# Fitting an antibody to a 14-3-3 protein

A tryptophan sits on one helix of this site, with arginines and lysines just before and after it and acidic and nonpolar side chains on a neighbouring helix. The target is the 14-3-3-like protein GF14 iota isoform X1 from Camelina sativa, and the binder is an antibody Fv.

Target: MSSSGSDKERETFVYMTKLSEQAERYDEMVETMKKVARVNSELTVEERNRLSVGYKNVIRARRASWKIMSSIKQNEECKGNESNVKHIKGYRQKVEDELANICQDILKPH

Starting design: VH: QVQLQESGPGLVKPSETLSLTCAVSGYSINKPYLWGWIRQPPGKGLEWIGSIFDRGHAYYNPSLKSRVTISVDTSKNQFSLKLSSVTAADTAVYYCAGISLFIISIENWGQGTLVTVSS VL: QSVLTQPPSVSAAPGQKVTISCSGSSSNIGLLDVSWYQQLPGTAPKRLIYDINKRPSGIPDRFSGSKSGTSATLGITGLQTGDEADYYCGTDLNLLDWVFGGGTKLEIK

This is the structural model for those sequences.
């Protein structure tokens, strides 16, 4: 007859993960794959690979942002703009915190 | 500057556990950074063993994962390696390392310590 | 076995130049930054190049790096006998796994 509500919910999350991957919306891709894991703690090999691709891309985005902030910081230091340097350090710290959280998240069960 | 120093027994018997410690100075081990172990068998290349993040989450080389544990002692500003069930193939120079999360590079290397697996 | 492929050895005379290649794939070098490490005989490795082409403080500009497609290259000009060493490329893989090339021995003849 019909599958359980959690089976249909899981199928929807898997489909949305594929859409977000095609759209290159990797933060959403990772969050939706986590929802798949919550419905059922065992991911297929393909689903684990897809989650890995998602994490790989969100990490790269934070690393790219960090490099941009570091370059901007260097330019403002050369200009002697100490107030701007402090602002940039603060913003870079937010990016660093995001990366640290993503790295911790990779190793959580499911 | 961050400085890393390995310590531990230079000789380990087969089937026992290899245990090394890396003392970190010039940086708090609690701050966001990866602390890693890399080994080099005599005459061979470098092999990454694993890394640990500041809160105790570890990443391991899949080929070694079943035998490796990396841990942190924040009170001593140290991290450690345990490799179980060693054989002669585990004879190598072991390096501890500081690895940047933000730039793909190993920024700091310890001096290395030779561990020989022999009866 | 190494995911990143390097020639086992290269050789050149003092004063000449040499390049060392590091061949990977679209999922590593094609997507990731590459770093290079110099290991002098009997010593620990040290970082020579990071972020594909950047030099840490203290590394002379005769060391250079580049990347094209799935291949990275270390260039060394004005070769000196003190450059005789093993050279490794490295990168971070999925889930923050590290991988090294097999290493290239530079011989100065």

Residues are numbered sequentially along each chain, not by an antibody scheme. Every structure and binding change here is computed rather than measured.

## 1. Heavy-chain Arg55Ser, Tyr59Gly and Ile103Asp; light-chain Leu31Phe

Heavy-chain Arg55 has no steady contact, while Tyr59 rests on target Leu107 and Ile103 on target Trp66. Light-chain Leu31 lies against target Arg60 and hydrogen-bonds to it through the backbone.

With these substitutions, the binder likely ranks below the starting design. Its pose is uncertain, but losing two hydrophobic contacts is a plausible cost.

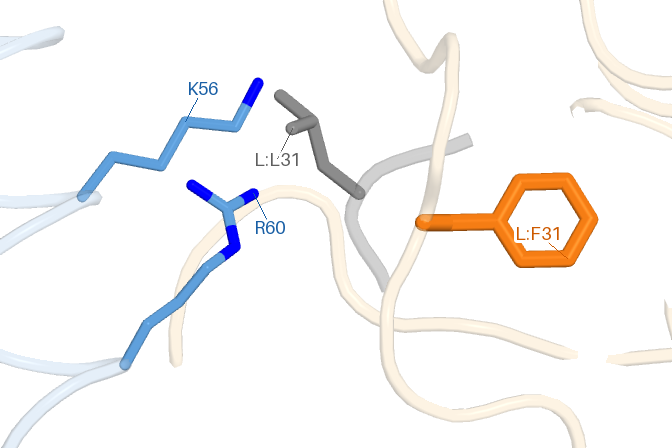
Light-chain Leu31Phe, overlaid on the earlier pose near target Lys56 and Arg60, with the old side chain gray, the new one orange and target residues blue. In every panel, a dashed line is a polar contact in that particular model; a bond that most other predictions lack is treated as absent in the text.

## 2. Heavy-chain His57Asp

This CDR-H2 histidine leans on target Leu107. Once aspartate is introduced, predicted binding is about the same. No reliable pose emerges, though the tie suggests that the histidine contributes little.

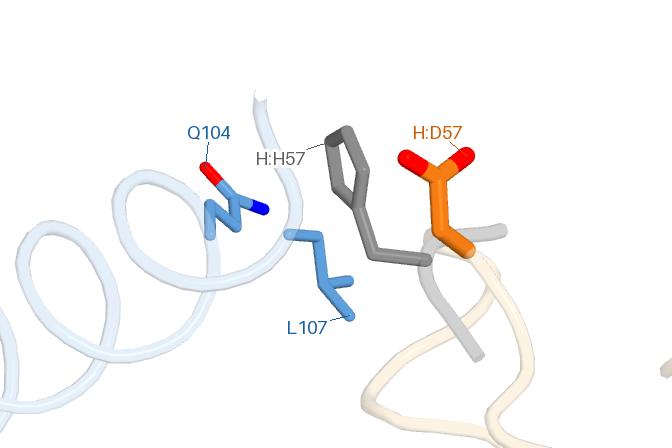
Heavy-chain His57Asp near target Gln104 and Leu107.

## 3. Heavy-chain Arg55Tyr; light-chain Leu32Val and Leu95Lys

Heavy-chain Arg55 has no regular partner. Light-chain Leu32 touches target Arg60, and Leu95 touches target Ile106.

If these substitutions go ahead, the starting design is expected to remain the better binder. The variant's placement is unclear, although lysine may be unwelcome beside a hydrophobic residue on a largely basic surface.

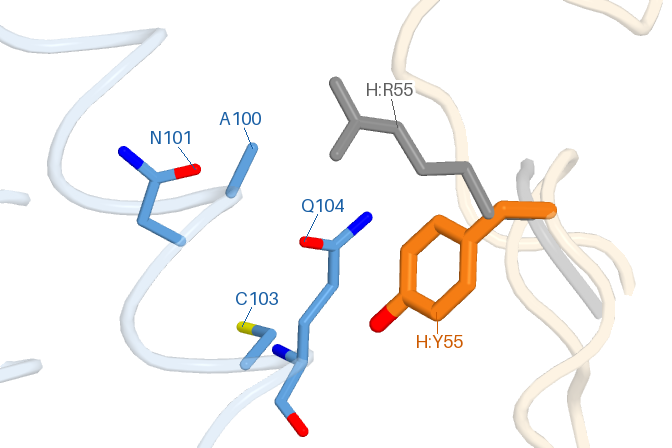
Heavy-chain Arg55Tyr, overlaid on the earlier pose near target Ala100, Asn101, Cys103 and Gln104.

## 4. Heavy-chain Leu101Phe

This CDR-H3 leucine contacts target Cys103, and its backbone hydrogen-bonds to target Arg63. With phenylalanine, the binder likely ranks alongside the starting design, which is kept. The pose is unresolved, but a larger hydrophobic side chain seems tolerated.

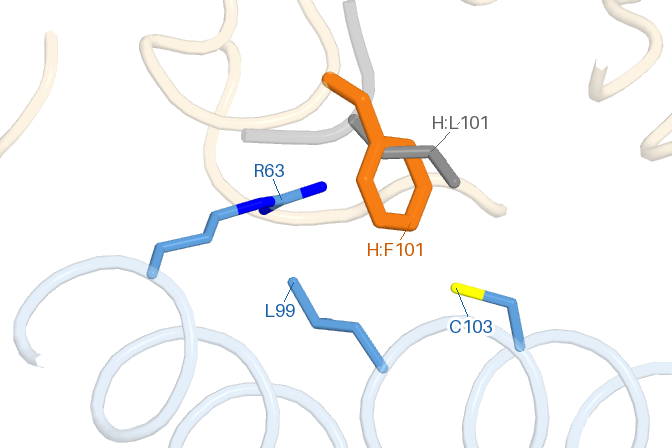
Heavy-chain Leu101Phe near target Arg63, Leu99 and Cys103.

## 5. Heavy-chain Lys31Arg, Pro32Tyr and Phe102Trp

In CDR-H1, Lys31 has no steady contact and Pro32 grazes target Ala100. In CDR-H3, Phe102 sits against target Trp66, Glu96 and Leu99.

Once these substitutions are introduced, predicted binding tightens, and this becomes the best design so far. Arg31 forms a salt bridge with target Asp97, hydrogen-bonds to Asn101 and touches Ala100. Tyr32 hydrogen-bonds to target Gln93 and Asp97 and rests on Glu96. Trp102 meets the same partners with a broader ring. Any of the three could contribute.

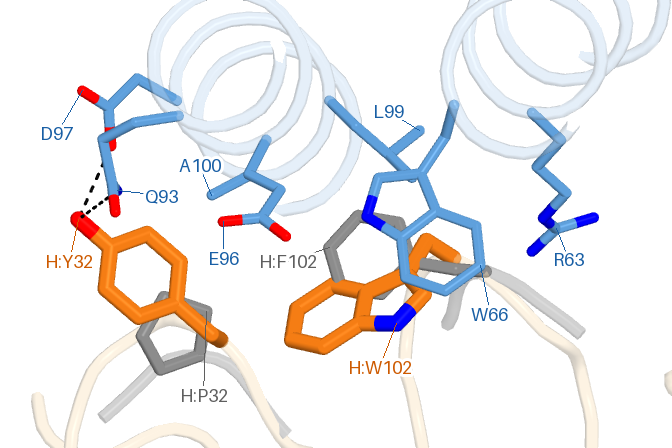
Heavy-chain Phe102Trp and Pro32Tyr near target Trp66, Gln93, Glu96, Asp97 and Leu99.

## 6. Heavy-chain Phe53Arg and Trp102Arg; light-chain Ser27Gly

Heavy-chain Phe53 covers target Cys103 and Gln104, and Trp102 occupies the patch around target Trp66. Light-chain Ser27 brushes target Lys56.

If these substitutions go ahead, the best design so far is predicted to be much the better binder. The variant has no dependable pose. Trading two aromatic rings for positive charges probably spoils the packing.

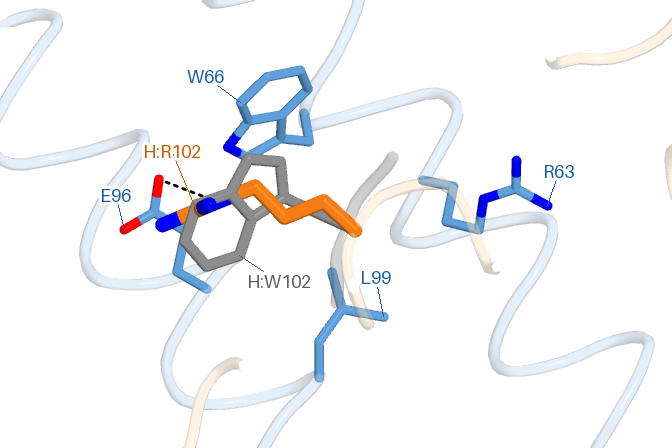
Heavy-chain Trp102Arg near target Arg63, Trp66, Glu96 and Leu99.

## 7. Light-chain Asp51Asn, Leu95Gly and Leu96Met

Asp51 forms a salt bridge with target Lys67. Leu95 contacts target Ser52, Tyr55, Lys56 and Ile106, while Leu96 contacts target Cys103 and Ile106.

With these substitutions, the binder likely ranks below the best design so far. The geometry is uncertain, but asparagine removes a charge pair and glycine gives up a well-packed side chain, and either could matter.

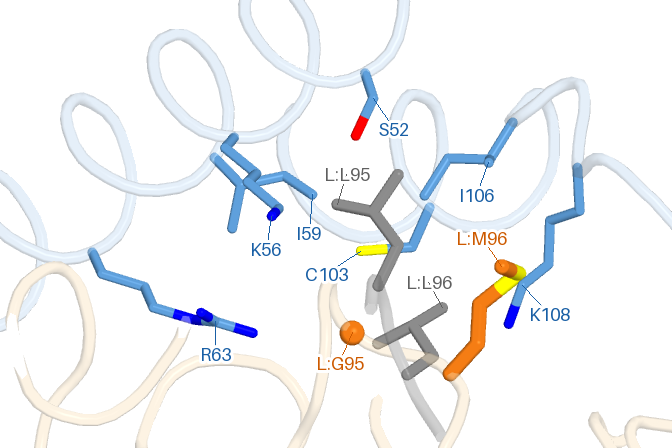
Light-chain Leu95Gly and Leu96Met, overlaid on the earlier pose near target Ser52, Lys56, Cys103 and Ile106.

## 8. Heavy-chain Tyr32Lys, Phe53Tyr and Ile104Gly; light-chain Leu31Tyr

Heavy-chain Tyr32 engages target Gln93, Glu96 and Asp97, Phe53 covers Cys103 and Gln104, and Ile104 touches Arg63. Light-chain Leu31 touches target Lys56.

Once these substitutions are introduced, predicted binding becomes far tighter, and all four are carried forward. Heavy-chain Tyr53 adds target Ala100 to its contacts, and light-chain Tyr31 lies against target Arg60, a good partner for an aromatic ring. Heavy-chain Lys32 has no steady partner, and Gly104 only grazes target Arg63. Better ring packing or relief of crowding may outweigh the lost hydrogen bonds, but no single substitution can be credited.

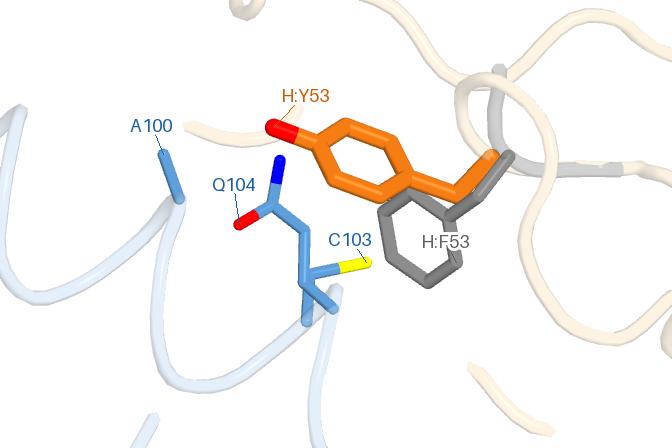
Heavy-chain Phe53Tyr near target Ala100, Cys103 and Gln104, with the old binder overlaid on the new pose.

## 9. Light-chain Leu32Gly

This CDR-L1 leucine now has no steady target contact. If glycine replaces it, the best design so far is predicted to be outperformed, so the substitution is kept. Glycine has no steady contact either, leaving the gain unexplained. It may let the loop settle more comfortably.

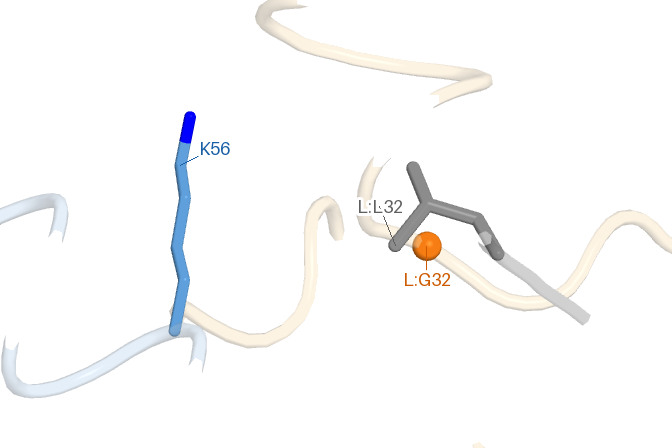
Light-chain Leu32Gly near target Lys56.

## 10. Heavy-chain Trp102Phe and Gly104Leu; light-chain Asp92Pro

Heavy-chain Trp102 sits on the target's Trp66 patch, and Gly104 grazes target Arg63. Light-chain Asp92 forms a salt bridge with that arginine.

With these substitutions, the binder likely ranks far below the best design so far. Heavy-chain Phe102 keeps the patch and Leu104 presses on target Arg63, but light-chain Pro92 loses the salt bridge. Light-chain Asp33 switches from target Lys67 to Arg63. The disturbed charge network may be responsible, despite some new contacts.

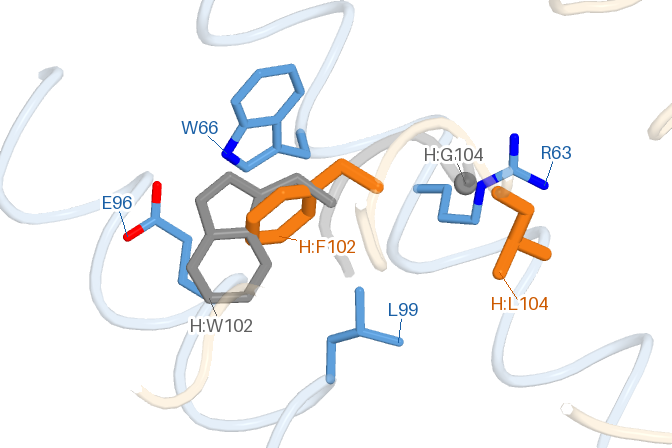
Heavy-chain Trp102Phe and Gly104Leu near target Arg63, Trp66, Glu96 and Leu99.

## 11. Heavy-chain Lys32Tyr and Ile106Phe; light-chain Pro56Ala

None of the original residues steadily touches the target. Once these substitutions are introduced, predicted binding becomes much weaker. Heavy-chain Tyr32 regains hydrogen bonds to target Gln93 and Asp97, while the other two stay out of contact. Heavy-chain Trp102 loses target Leu99, hinting at a shift in CDR-H3.

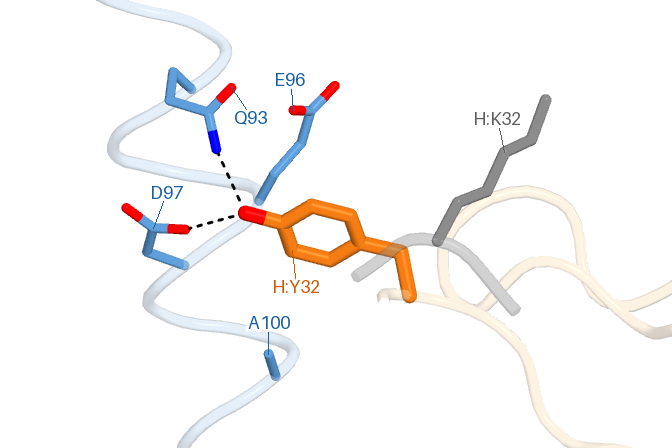
Heavy-chain Lys32Tyr near target Gln93, Glu96, Asp97 and Ala100.

## 12. Heavy-chain Arg31Tyr and Tyr53Trp; light-chain Leu93Gly and Leu95Phe

Heavy-chain Arg31 now only skims target Asp97 and its neighbours, while Tyr53 covers Ala100, Cys103 and Gln104. Light-chain Leu93 brushes target Lys56. Leu95 contacts target Ser52 and Lys56, and its backbone hydrogen-bonds to Lys108.

If these substitutions go ahead, the best design so far is expected to bind far better than the variant. Heavy-chain Tyr31 hydrogen-bonds to target Gln93 and Asp97, and Trp53 also reaches Leu107. Light-chain Gly93 loses contact, and Phe95 trades target Lys56 and Lys108 for Tyr55 and Ile106. The bulkier rings may displace the loops.

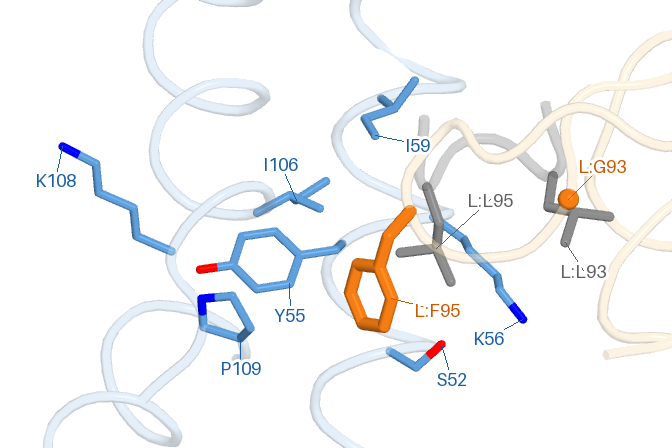
Light-chain Leu95Phe and Leu93Gly near target Ser52, Tyr55, Lys56, Ile106 and Lys108.

## 13. Heavy-chain Ile106Phe

This CDR-H3 isoleucine has no steady target contact. With phenylalanine, the binder likely ranks far below the best design so far. The ring also stays off the target, yet heavy-chain Tyr53 loses target Ala100. The effect is presumably indirect, perhaps through loop support, and could alone account for variant 11.

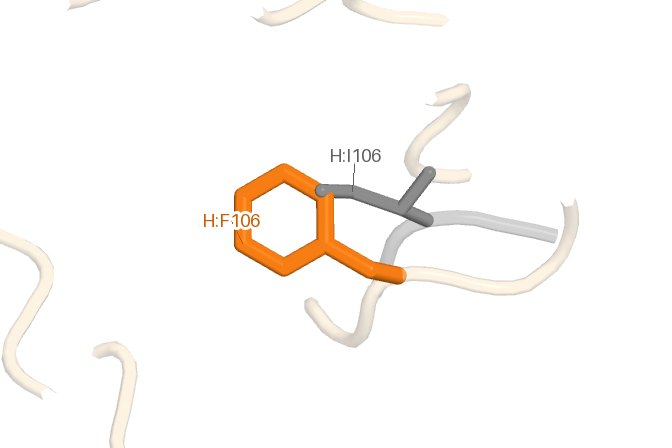
Heavy-chain Ile106Phe, with no target residue close enough to draw.

## 14. Heavy-chain Lys32Tyr; light-chain Ile52Gly and Leu96Ala

Of the original residues, only light-chain Leu96 has a steady partner, target Cys103. Once these substitutions are introduced, the binder is predicted to become much weaker. Heavy-chain Tyr32 again hydrogen-bonds to target Gln93 and Asp97. Light-chain Gly52 has no partner, and Ala96 merely brushes target Leu107. Lost hydrophobic packing is one possible cause.

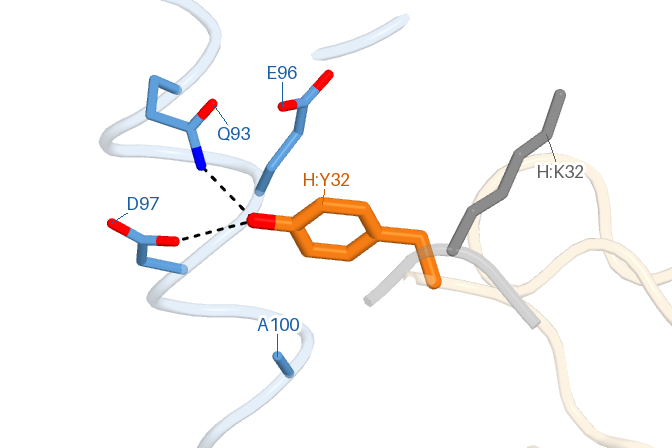
Heavy-chain Lys32Tyr near target Gln93, Glu96, Asp97 and Ala100.

## 15. Heavy-chain Lys32Tyr, Gly56Ser and Ile106Phe

All three positions lack steady target contacts. If these substitutions go ahead, the best design so far is predicted to stay far ahead. Only Tyr32 gains a partner, target Gln93, while heavy-chain Ile103 loses target Trp66 and light-chain Asn94 loses target Lys56. Phe106, damaging on its own, is the likeliest cause.

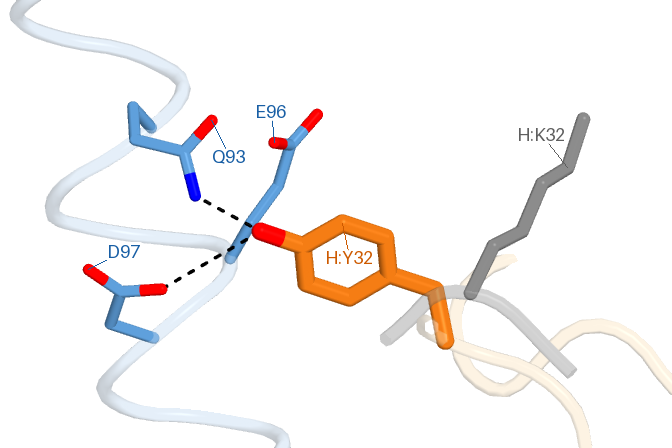
Heavy-chain Lys32Tyr near target Gln93, Glu96 and Asp97.

## 16. Heavy-chain Leu34Pro

This CDR-H1 leucine grazes target Cys103. With proline, the binder likely ranks below the best design so far. That contact disappears, heavy-chain Tyr53 loses target Ala100 and Gln104, and heavy-chain Leu101 loses Cys103, although CDR-L3 gains contacts. Proline's constrained backbone may distort the support for neighbouring loops.

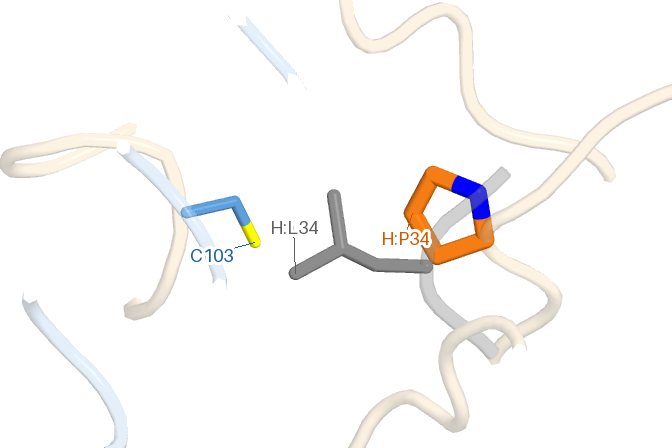
Heavy-chain Leu34Pro near target Cys103.

## 17. Heavy-chain Tyr59Phe; light-chain Asn94Tyr and Leu96Trp

Heavy-chain Tyr59 hydrogen-bonds to the backbone of target Cys103 and touches that residue, Ile106 and Lys108. Light-chain Asn94 contacts target Lys56, Ile59 and Arg60 and hydrogen-bonds to Arg63, while Leu96 touches Cys103.

Once these substitutions are introduced, predicted binding is neither tighter nor weaker, and they are not kept. Heavy-chain Phe59, lacking the hydroxyl, retains only target Ile106. Light-chain Tyr94 hydrogen-bonds to target Arg60, and Trp96 reaches Ser52, Tyr55, Lys56 and Ile106. Gains and losses may cancel.

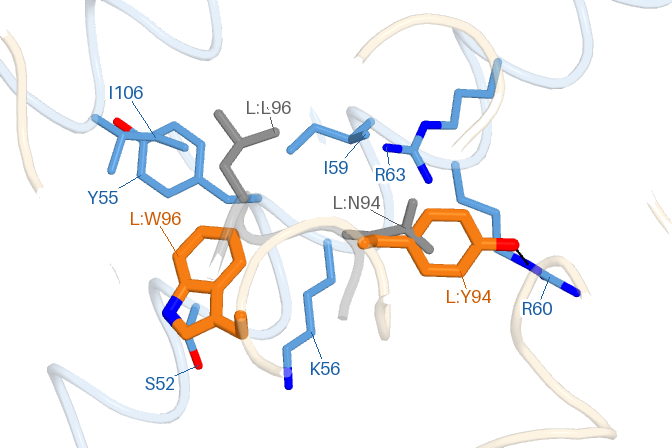
Light-chain Asn94Tyr and Leu96Trp near target Tyr55, Lys56, Arg60, Arg63 and Ile106.

## What this target wants

The best design overall is variant 9, predicted to bind far better than the start, with a confidently modelled interface. It carries heavy-chain Lys31Arg, Pro32Lys, Phe53Tyr, Phe102Trp and Ile104Gly, and light-chain Leu31Tyr and Leu32Gly.

Final design: VH: QVQLQESGPGLVKPSETLSLTCAVSGYSINRKYLWGWIRQPPGKGLEWIGSIYDRGHAYYNPSLKSRVTISVDTSKNQFSLKLSSVTAADTAVYYCAGISLWIGSIENWGQGTLVTVSS VL: QSVLTQPPSVSAAPGQKVTISCSGSSSNIGYGDVSWYQQLPGTAPKRLIYDINKRPSGIPDRFSGSKSGTSATLGITGLQTGDEADYYCGTDLNLLDWVFGGGTKLEIK

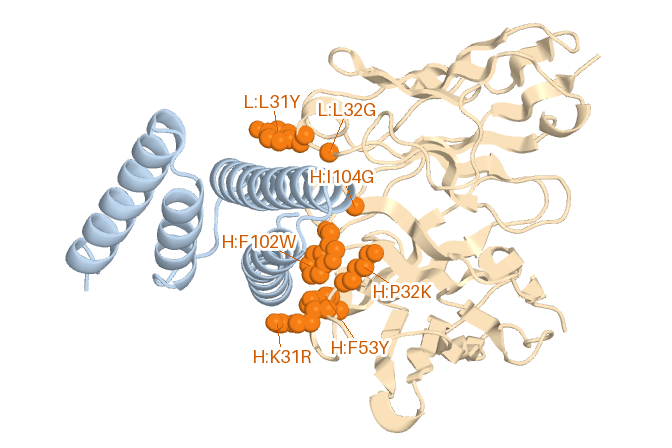
The final complex, with the target pale blue, the binder pale orange and side chains that differ from the start as orange spheres.

On the heavy chain, the predictions favor hydrophobic residues at 101 to 103, including an aromatic at 102, against target Trp66, Leu99 and Cys103. Tyrosines at 53 and 59 cover the target's stretch from Ala100 to Lys108.

On the light chain, they favor acids facing the target's basic residues: Asp33 and Asp51 for Lys67, Asp92 for Arg63, and Asp97 for Lys108. Tyr31 and Asn94 lie against target Lys56 and Arg60, positions 95 and 96 supply hydrophobic packing, and glycine is preferred to leucine at 32.

The clearest things to avoid are phenylalanine at heavy-chain 106 and proline at heavy-chain 34. Grouped substitutions also argue, less firmly, against charging the hydrophobic contacts, removing the light-chain acids or shrinking light-chain 95 and 96. Extra contacts alone, such as the hydrogen bonds of heavy-chain Tyr32, do not guarantee better predicted binding.